# Antibody replacements at the surface of a cupin

The surface our antibody covers belongs to a cupin from Alphaproteobacteria. On one side, a loop presents histidine, arginine and isoleucine side chains among its glycines. Beside it, strands and another glycine-rich loop offer a mix of nonpolar surface, polar side chains and accessible backbone.

Here is the target: MVIISEEDVKVDEPPPHGRIGMSTAWRISDAVPVRAFEFRKRALHPGSAIGIHPINHDEIYYVLSGEGVVHSDGEEQTLTAGMAAYLYTGAQVGIRQTGPEPLVLIIAYPPGG

And here is the starting antibody Fv: VH: QVQLQESGPGLVKPSETLSLTCTVSGFSDGLLYFHWVRQAPGKGLEWLGVITNQGMTEYNTPFTSRLTISVDTSKNQFSLKLSSVTAADTAVYYCARSDFEFNMHWGQGTLVTVSS VL: EIVLTQSPDFQSVTPKEKVTITCRASQSVDSDLHWYQQKPDQSPKLLIKHASTLMSGIPSRFSGSGSGTDFTLTINSLEAEDAATYYCQQSYQSPWTFGQGTKLEIK

Here is the predicted structure of the unmutated complex.
Amino acid sequence: MVIISEEDVKVDEPPPHGRIGMSTAWRISDAVPVRAFEFRKRALHPGSAIGIHPINHDEIYYVLSGEGVVHSDGEEQTLTAGMAAYLYTGAQVGIRQTGPEPLVLIIAYPPGG
Amino acid sequence: QVQLQESGPGLVKPSETLSLTCTVSGFSDGLLYFHWVRQAPGKGLEWLGVITNQGMTEYNTPFTSRLTISVDTSKNQFSLKLSSVTAADTAVYYCARSDFEFNMHWGQGTLVTVSS
Amino acid sequence: EIVLTQSPDFQSVTPKEKVTITCRASQSVDSDLHWYQQKPDQSPKLLIKHASTLMSGIPSRFSGSGSGTDFTLTINSLEAEDAATYYCQQSYQSPWTFGQGTKLEIK
Repeated sequence: MVIISEEDVKVDEPPPHGRIGMSTAWRISDAVPVRAFEFRKRALHPGSAIGIHPINHDEIYYVLSGEGVVHSDGEEQTLTAGMAAYLYTGAQVGIRQTGPEPLVLIIAYPPGG
Repeated sequence: QVQLQESGPGLVKPSETLSLTCTVSGFSDGLLYFHWVRQAPGKGLEWLGVITNQGMTEYNTPFTSRLTISVDTSKNQFSLKLSSVTAADTAVYYCARSDFEFNMHWGQGTLVTVSS
Repeated sequence: EIVLTQSPDFQSVTPKEKVTITCRASQSVDSDLHWYQQKPDQSPKLLIKHASTLMSGIPSRFSGSGSGTDFTLTINSLEAEDAATYYCQQSYQSPWTFGQGTKLEIK
């Protein structure tokens, strides 16, 4: 059993895939050297986004707080707290922060896809 | 169809400020990225920086002390100011717009010559 | 900064032949790599975004492949109008960078 506190893995960094603005990342599952799934938290600060990119695995964006617009293969949907997007392998996906508050996500996917 | 057009002086004296404006046919909804890219004669493309429609900027490292990019959404324009120019700043300057899906649109480019 | 190295720098090619241009990144750019065509005295034209997505209006003879550090642009049956300089460009990390270019000429 490995216990991880998110405060031990907090990093401020530019968001991935289209580097404008800032984000905070908590790579929670990275503390587990051989693992069956990834579990991460990311806060997209106002004006930032995870840029459009193809994904090699199924992936979930779950909204803890704030508001954003998720993108998958040209389709867009607004997400708010308690909502999730299930994203399929091979899709062109991204998500942008909207509204006045950071968009806080839990991101989960299988390692290696 | 998105259209972009650069405008500004084609000749700038050394040590002065190069100033260009890009007029865009319209600003669509969502997050937009407005870029300046240049190409010295016979050379490759060099990205100078970007501004979003919300005013957030990033500049290429060599230009951080000399470059200012600004946007005026009410006029559908964004601009470039590059201070303290030298002959090395002689290039074709392109404005470009990208959206969240990386749909890129380029202006025609304008030659700016830095000469006494 | 991420350096993109194209190969070859120049190629003289016969019409209807297959042409392959490579782009190698100094570090992974995932699939945030794009291909442009630039003809003399024209602005760059985006051909392929995100490694393999062909832009609307671009002929199907153009294709792209790769991820991470190694990418390929392919022209399956070269036409005379394809004589141009081709650039790869990454948008994974600021600053955005371009490859040095590959000039294609028709024999």

Numbering runs sequentially along each chain, not by an antibody scheme. Every structure and outcome here is computed by a model, with nothing measured at the bench. Each design is made from, and compared with, the best so far, which we call the incumbent.

## 1. Heavy-chain position 50

We begin with V to S at heavy-chain position 50, which scores far below the starting design. The valine, in CDR-H2, rests against target I20. With serine, the model cannot place the antibody reliably, perhaps because a small polar side chain supports this nonpolar contact poorly.

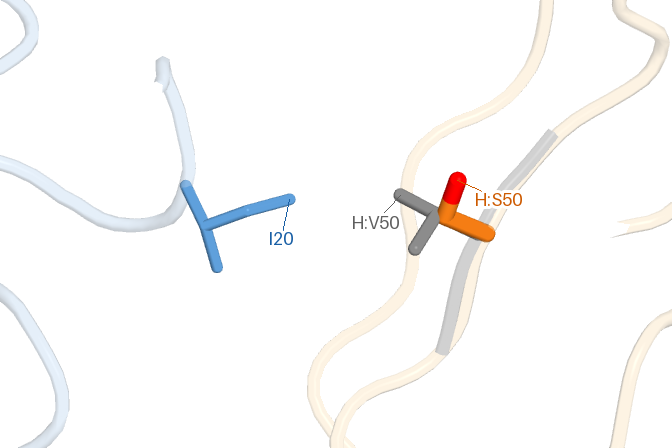
Heavy-chain V to S at position 50 is overlaid on the earlier pose, with the old side chain gray, the new one orange and target I20 blue. Each close-up shows one of several predicted models, with close polar atoms joined by dashes; the text counts only contacts that most of the models share.

## 2. Light-chain position 92

Y to N at light-chain position 92 is predicted to strengthen binding, giving us a new incumbent. The tyrosine, in CDR-L3, leans on target H17, whereas the asparagine makes a backbone-to-backbone hydrogen bond with target G18. That bond uses no side-chain atoms, so any help from asparagine may be indirect.

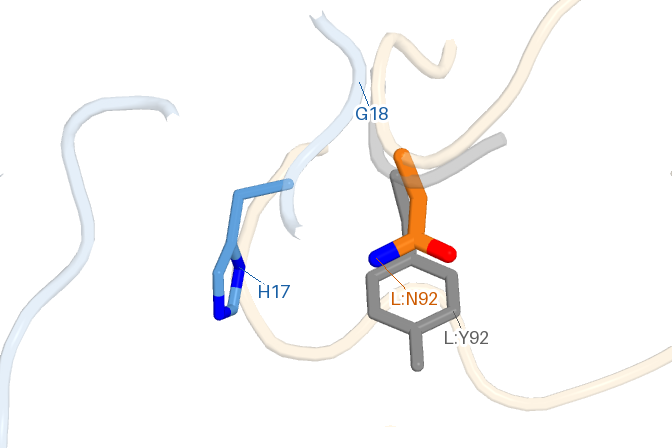
Light-chain Y to N at position 92 appears beside target H17 and G18.

## 3. Light-chain positions 32 and 91

With D to Y at light-chain position 32 and S to T at 91, predicted affinity decreases. The aspartate, in CDR-L1, hydrogen-bonds to target H17. Tyrosine gives up that bond but reaches further, bonding to the backbone of target G51 and I52, while position 91 stays marginal. Elsewhere, heavy-chain hydrogen bonds to target R19 and H71 disappear. The wider reach apparently fails to repay these losses.

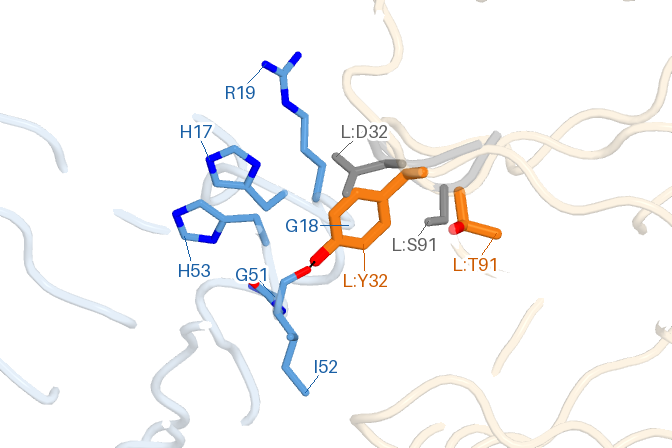
Light-chain D to Y at position 32 and S to T at 91 appear with target H17 to R19 and G51 to H53.

## 4. Light-chain positions 32 and 91 again

The design with D to P at light-chain position 32 and S to N at 91 scores below the incumbent. Asparagine gains a hydrogen bond to the backbone of target G18, but proline cannot replace the bond to target H17. Both designs lacking light-chain D32 fall behind, suggesting that its bond matters, although neither changes it alone.

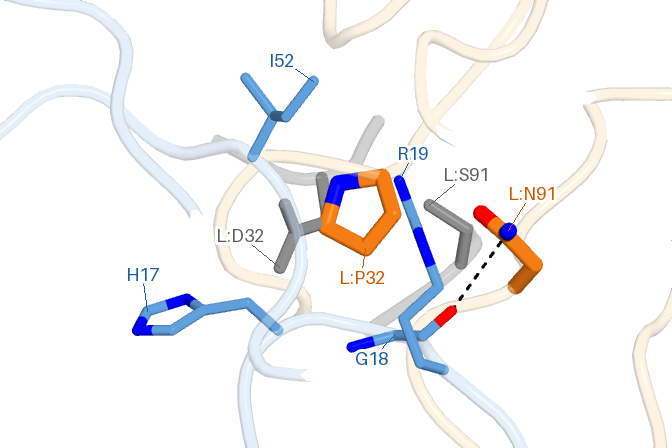
Light-chain D to P at position 32 and S to N at 91 are drawn with target H17, G18, R19 and I52.

## 5. Light-chain positions 93 and 94

Q to K at light-chain position 93 and S to H at 94 are together predicted to boost binding, and both carry forward. Position 93 only grazes target G18, before and after. At 94, serine has no stable contact in the incumbent, while histidine hydrogen-bonds to the backbone of target G18 and lies against I20. A polar ring suits that mixed surface, though this pair cannot tell us which replacement helps.

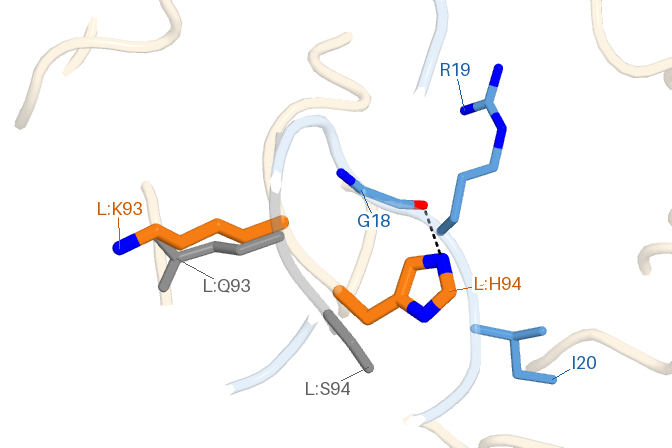
Light-chain Q to K at position 93 and S to H at 94 appear near target G18, R19 and I20.

## 6. Light-chain position 92 again

N to Y at light-chain position 92 makes the antibody less likely to bind, by the model. The restored tyrosine regains its contact with target H17 and also keeps the backbone bond to G18. So that bond cannot by itself explain the preference for asparagine, and the contacts leave the reason open.

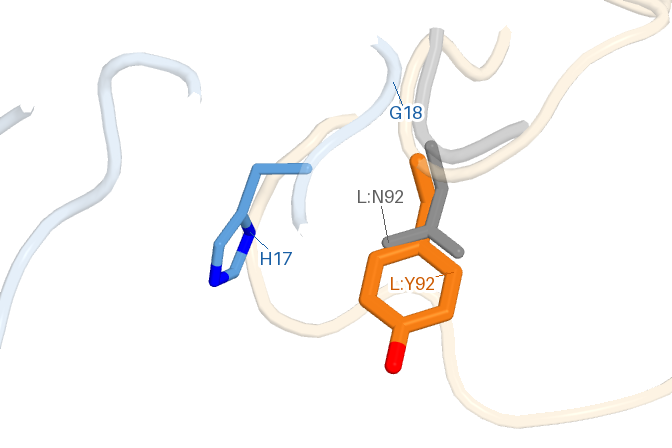
Light-chain N to Y at position 92 is shown with target H17 and G18.

## 7. Heavy-chain positions 57 and 98

Now take T to A at heavy-chain position 57 and S to E at 98. Predicted affinity increases greatly, and this design becomes the incumbent. Position 57 merely loses a faint contact with target I20. At 98, in CDR-H3, serine has no steady partner, but the longer, negatively charged glutamate forms a salt bridge with target R19, while heavy-chain F100 releases that arginine. Charge pairing is a plausible explanation, though the two replacements are not separated.

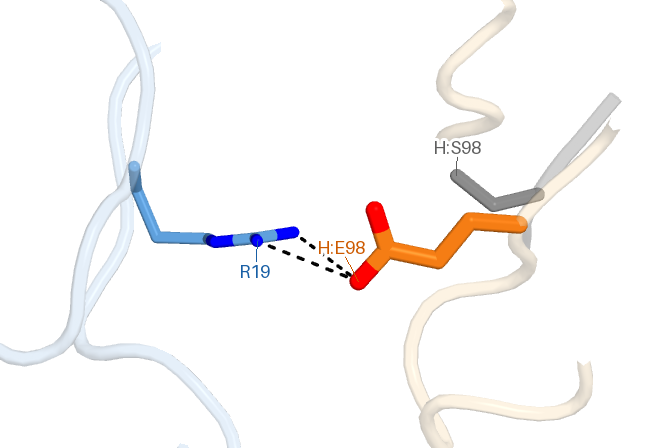
Heavy-chain S to E at position 98 appears with target R19.

## 8. Heavy-chain position 56 and light-chain position 93

M to H at heavy-chain position 56, with K to Y at light-chain position 93, is predicted to weaken binding. The flexible methionine in CDR-H2 lies against target I20 and G47, which histidine only brushes. Light-chain position 93 remains peripheral, and the light chain loses contacts with target P54 and Q92. Looser packing may account for the decline.

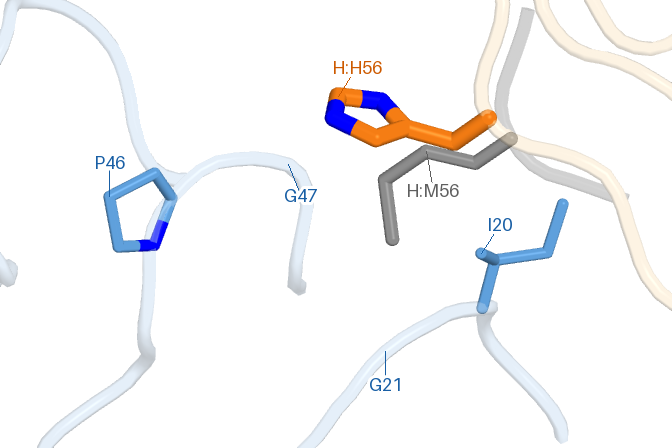
Heavy-chain M to H at position 56 is drawn with target I20, G21, P46 and G47.

## 9. Heavy-chain position 56 and light-chain position 92

Combining M to I at heavy-chain position 56 with N to D at light-chain position 92 scores below the incumbent. Isoleucine keeps the contact with target I20 but loses G47, and aspartate preserves the backbone bond to target G18. The cost could lie in the shorter reach, the added charge or both.

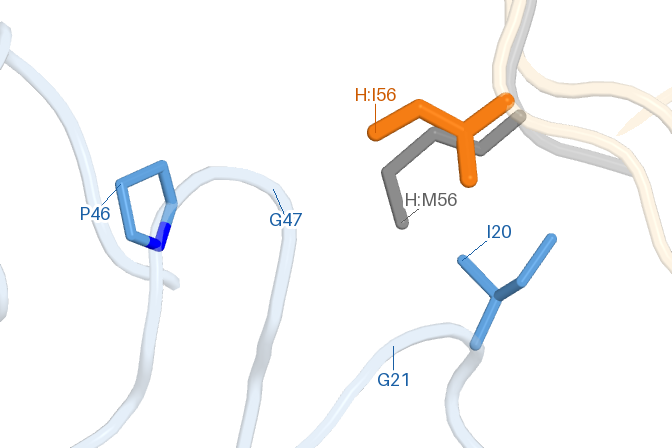
Heavy-chain M to I at position 56 appears among target I20, G21, P46 and G47.

## 10. Heavy-chain positions 33 and 52

With Y to F at heavy-chain position 33 and T to Q at 52, the design is less likely to bind, by the model. Phenylalanine, in CDR-H1, keeps the tyrosine's contact with target R19 and adds I20. Glutamine stays against target I20 and adds a hydrogen bond to the backbone of G47. However, heavy-chain M56 loses its contact with that glycine, so the new bond may come at a neighbor's expense.

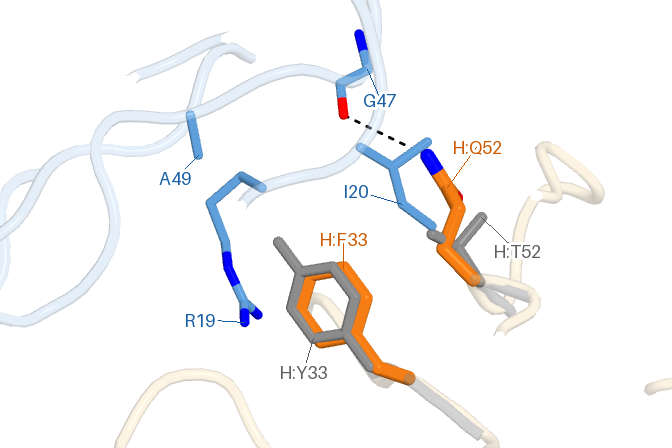
Heavy-chain Y to F at position 33 and T to Q at 52 are shown with target R19, I20, G47 and A49.

## 11. Heavy-chain positions 58 and 98

E to D at heavy-chain position 58 and E to L at 98 are predicted to diminish binding sharply. In the incumbent, heavy-chain E58 lies along target I20 and bonds to the backbone of G21, while heavy-chain E98 pairs with target R19. The new design yields no trustworthy arrangement to inspect. Leucine cannot form a salt bridge and aspartate may be too short, so either could be responsible.

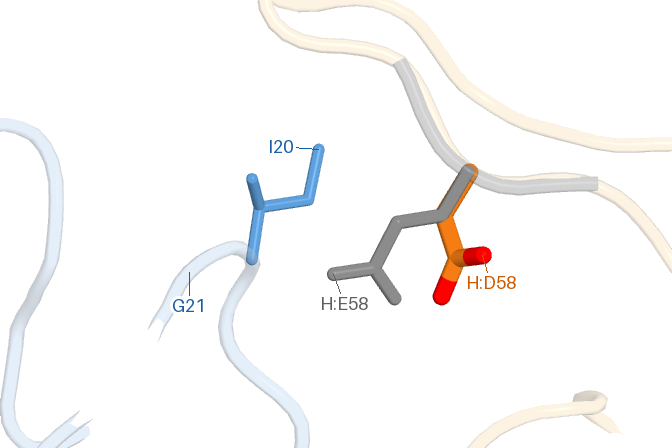
Heavy-chain E to D at position 58 is overlaid on the earlier pose beside target I20 and G21.

## 12. Heavy-chain position 50 and light-chain position 94

V to F at heavy-chain position 50, paired with H to L at light-chain position 94, scores far below the incumbent. Beforehand, the valine just reaches target I20, and the histidine engages target G18 and I20. Afterward, the model finds no convincing placement. Phenylalanine might crowd the site, or the histidine's hydrogen bond might be missed.

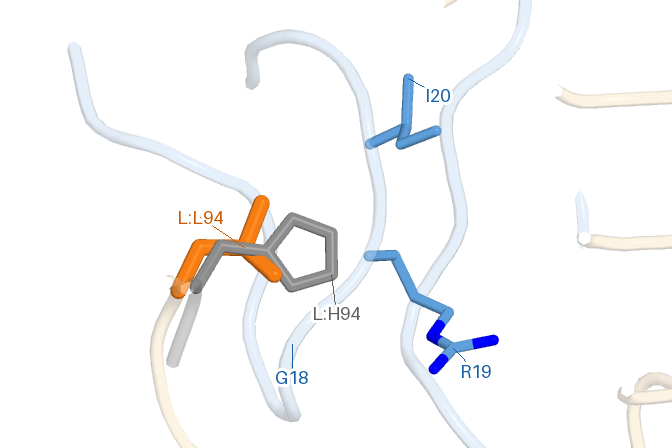
Light-chain H to L at position 94 is overlaid on the earlier pose with target G18, R19 and I20.

## 13. Heavy-chain positions 56 and 58

After M to Y at heavy-chain position 56 and E to Y at 58, predicted affinity decreases. Both original side chains touch target I20. The tyrosine at 56 settles against target P46 and G47, while the one at 58 has no lasting contact, forfeiting the bond to target G21. These rings seem to fit around the isoleucine less well than flexible chains do.

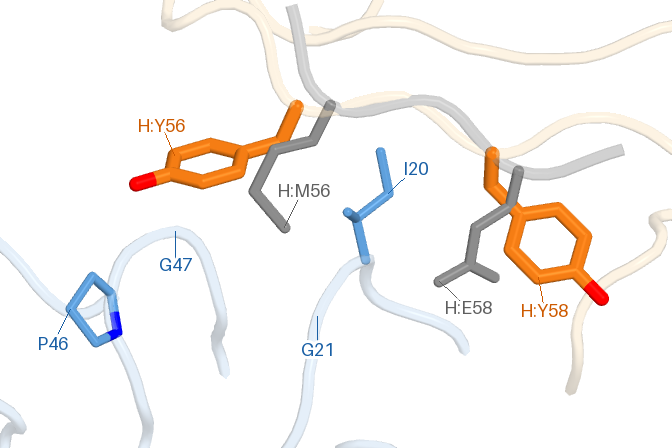
Heavy-chain M to Y at position 56 and E to Y at 58 appear with target I20, G21, P46 and G47.

## 14. Light-chain position 94

H to L at light-chain position 94, alone, leaves predicted affinity essentially unchanged, and the incumbent stays. Leucine keeps the contact with target I20 without bonding to G18, so that hydrogen bond looks dispensable. This points to heavy-chain F50 as the likely problem in design 12.

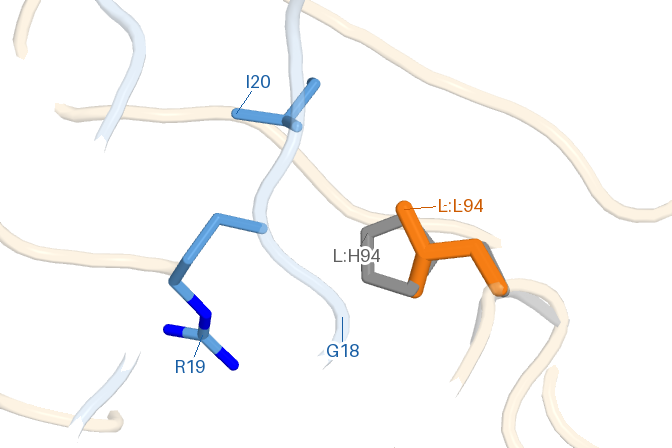
Light-chain H to L at position 94 is drawn beside target G18, R19 and I20.

## 15. Heavy-chain positions 30 and 33

G to E at heavy-chain position 30 and Y to W at 33 are predicted to weaken binding. Glycine skims target R96, and glutamate finds no steady partner despite that nearby positive charge. Tryptophan lies against target R19 as tyrosine does, but contacts elsewhere with target G47 and P54 slip away. The larger ring may shift the fit, though its effect is not isolated.

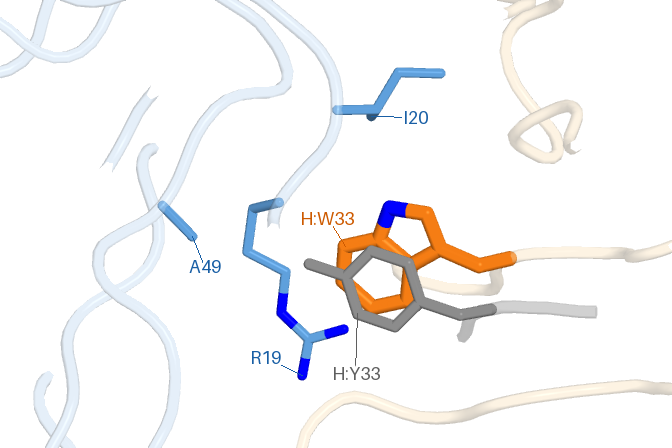
Heavy-chain Y to W at position 33 appears with target R19, I20 and A49.

## What this surface asks of a binder

The best overall is design 7, which scores far above the start. It carries the replacements that give heavy-chain A57 and E98 and light-chain N92, K93 and H94.

Here is its sequence: VH: QVQLQESGPGLVKPSETLSLTCTVSGFSDGLLYFHWVRQAPGKGLEWLGVITNQGMAEYNTPFTSRLTISVDTSKNQFSLKLSSVTAADTAVYYCAREDFEFNMHWGQGTLVTVSS VL: EIVLTQSPDFQSVTPKEKVTITCRASQSVDSDLHWYQQKPDQSPKLLIKHASTLMSGIPSRFSGSGSGTDFTLTINSLEAEDAATYYCQQSNKHPWTFGQGTKLEIK

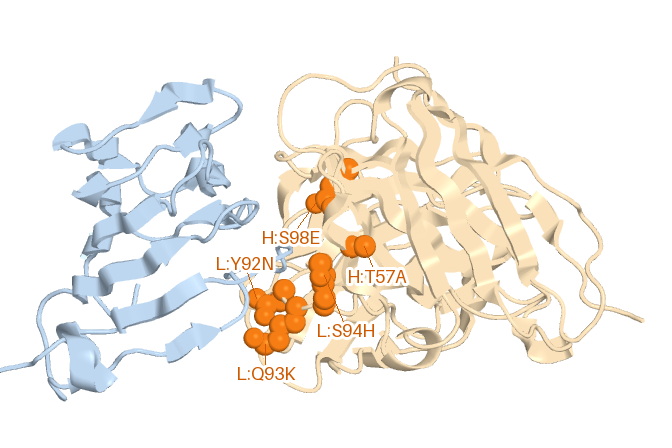
The final complex shows the target in pale blue and the antibody in pale orange, with side chains that differ from the start as orange spheres.

The predictions favor a close fit to the target loop from H17 to G21. That means glutamate at heavy-chain 98 for target R19, and aspartate at light-chain 32 for target H17. Around target I20, they favor compact heavy-chain V50 and T52 with flexible M56 and E58. Light-chain 92 does better with asparagine than tyrosine, while 94 accepts histidine or leucine. Heavy-chain F100 and E101 and light-chain H50 cover the neighboring surface around target I52 and H71, though no replacement tests them.

The predictions argue against serine or phenylalanine at heavy-chain 50. More tentatively, since the evidence comes from paired replacements, they disfavor removing the acidic contacts, putting rings at heavy-chain 56 or 58, or exchanging heavy-chain Y33. They also warn against adding a contact at the expense of those already in place.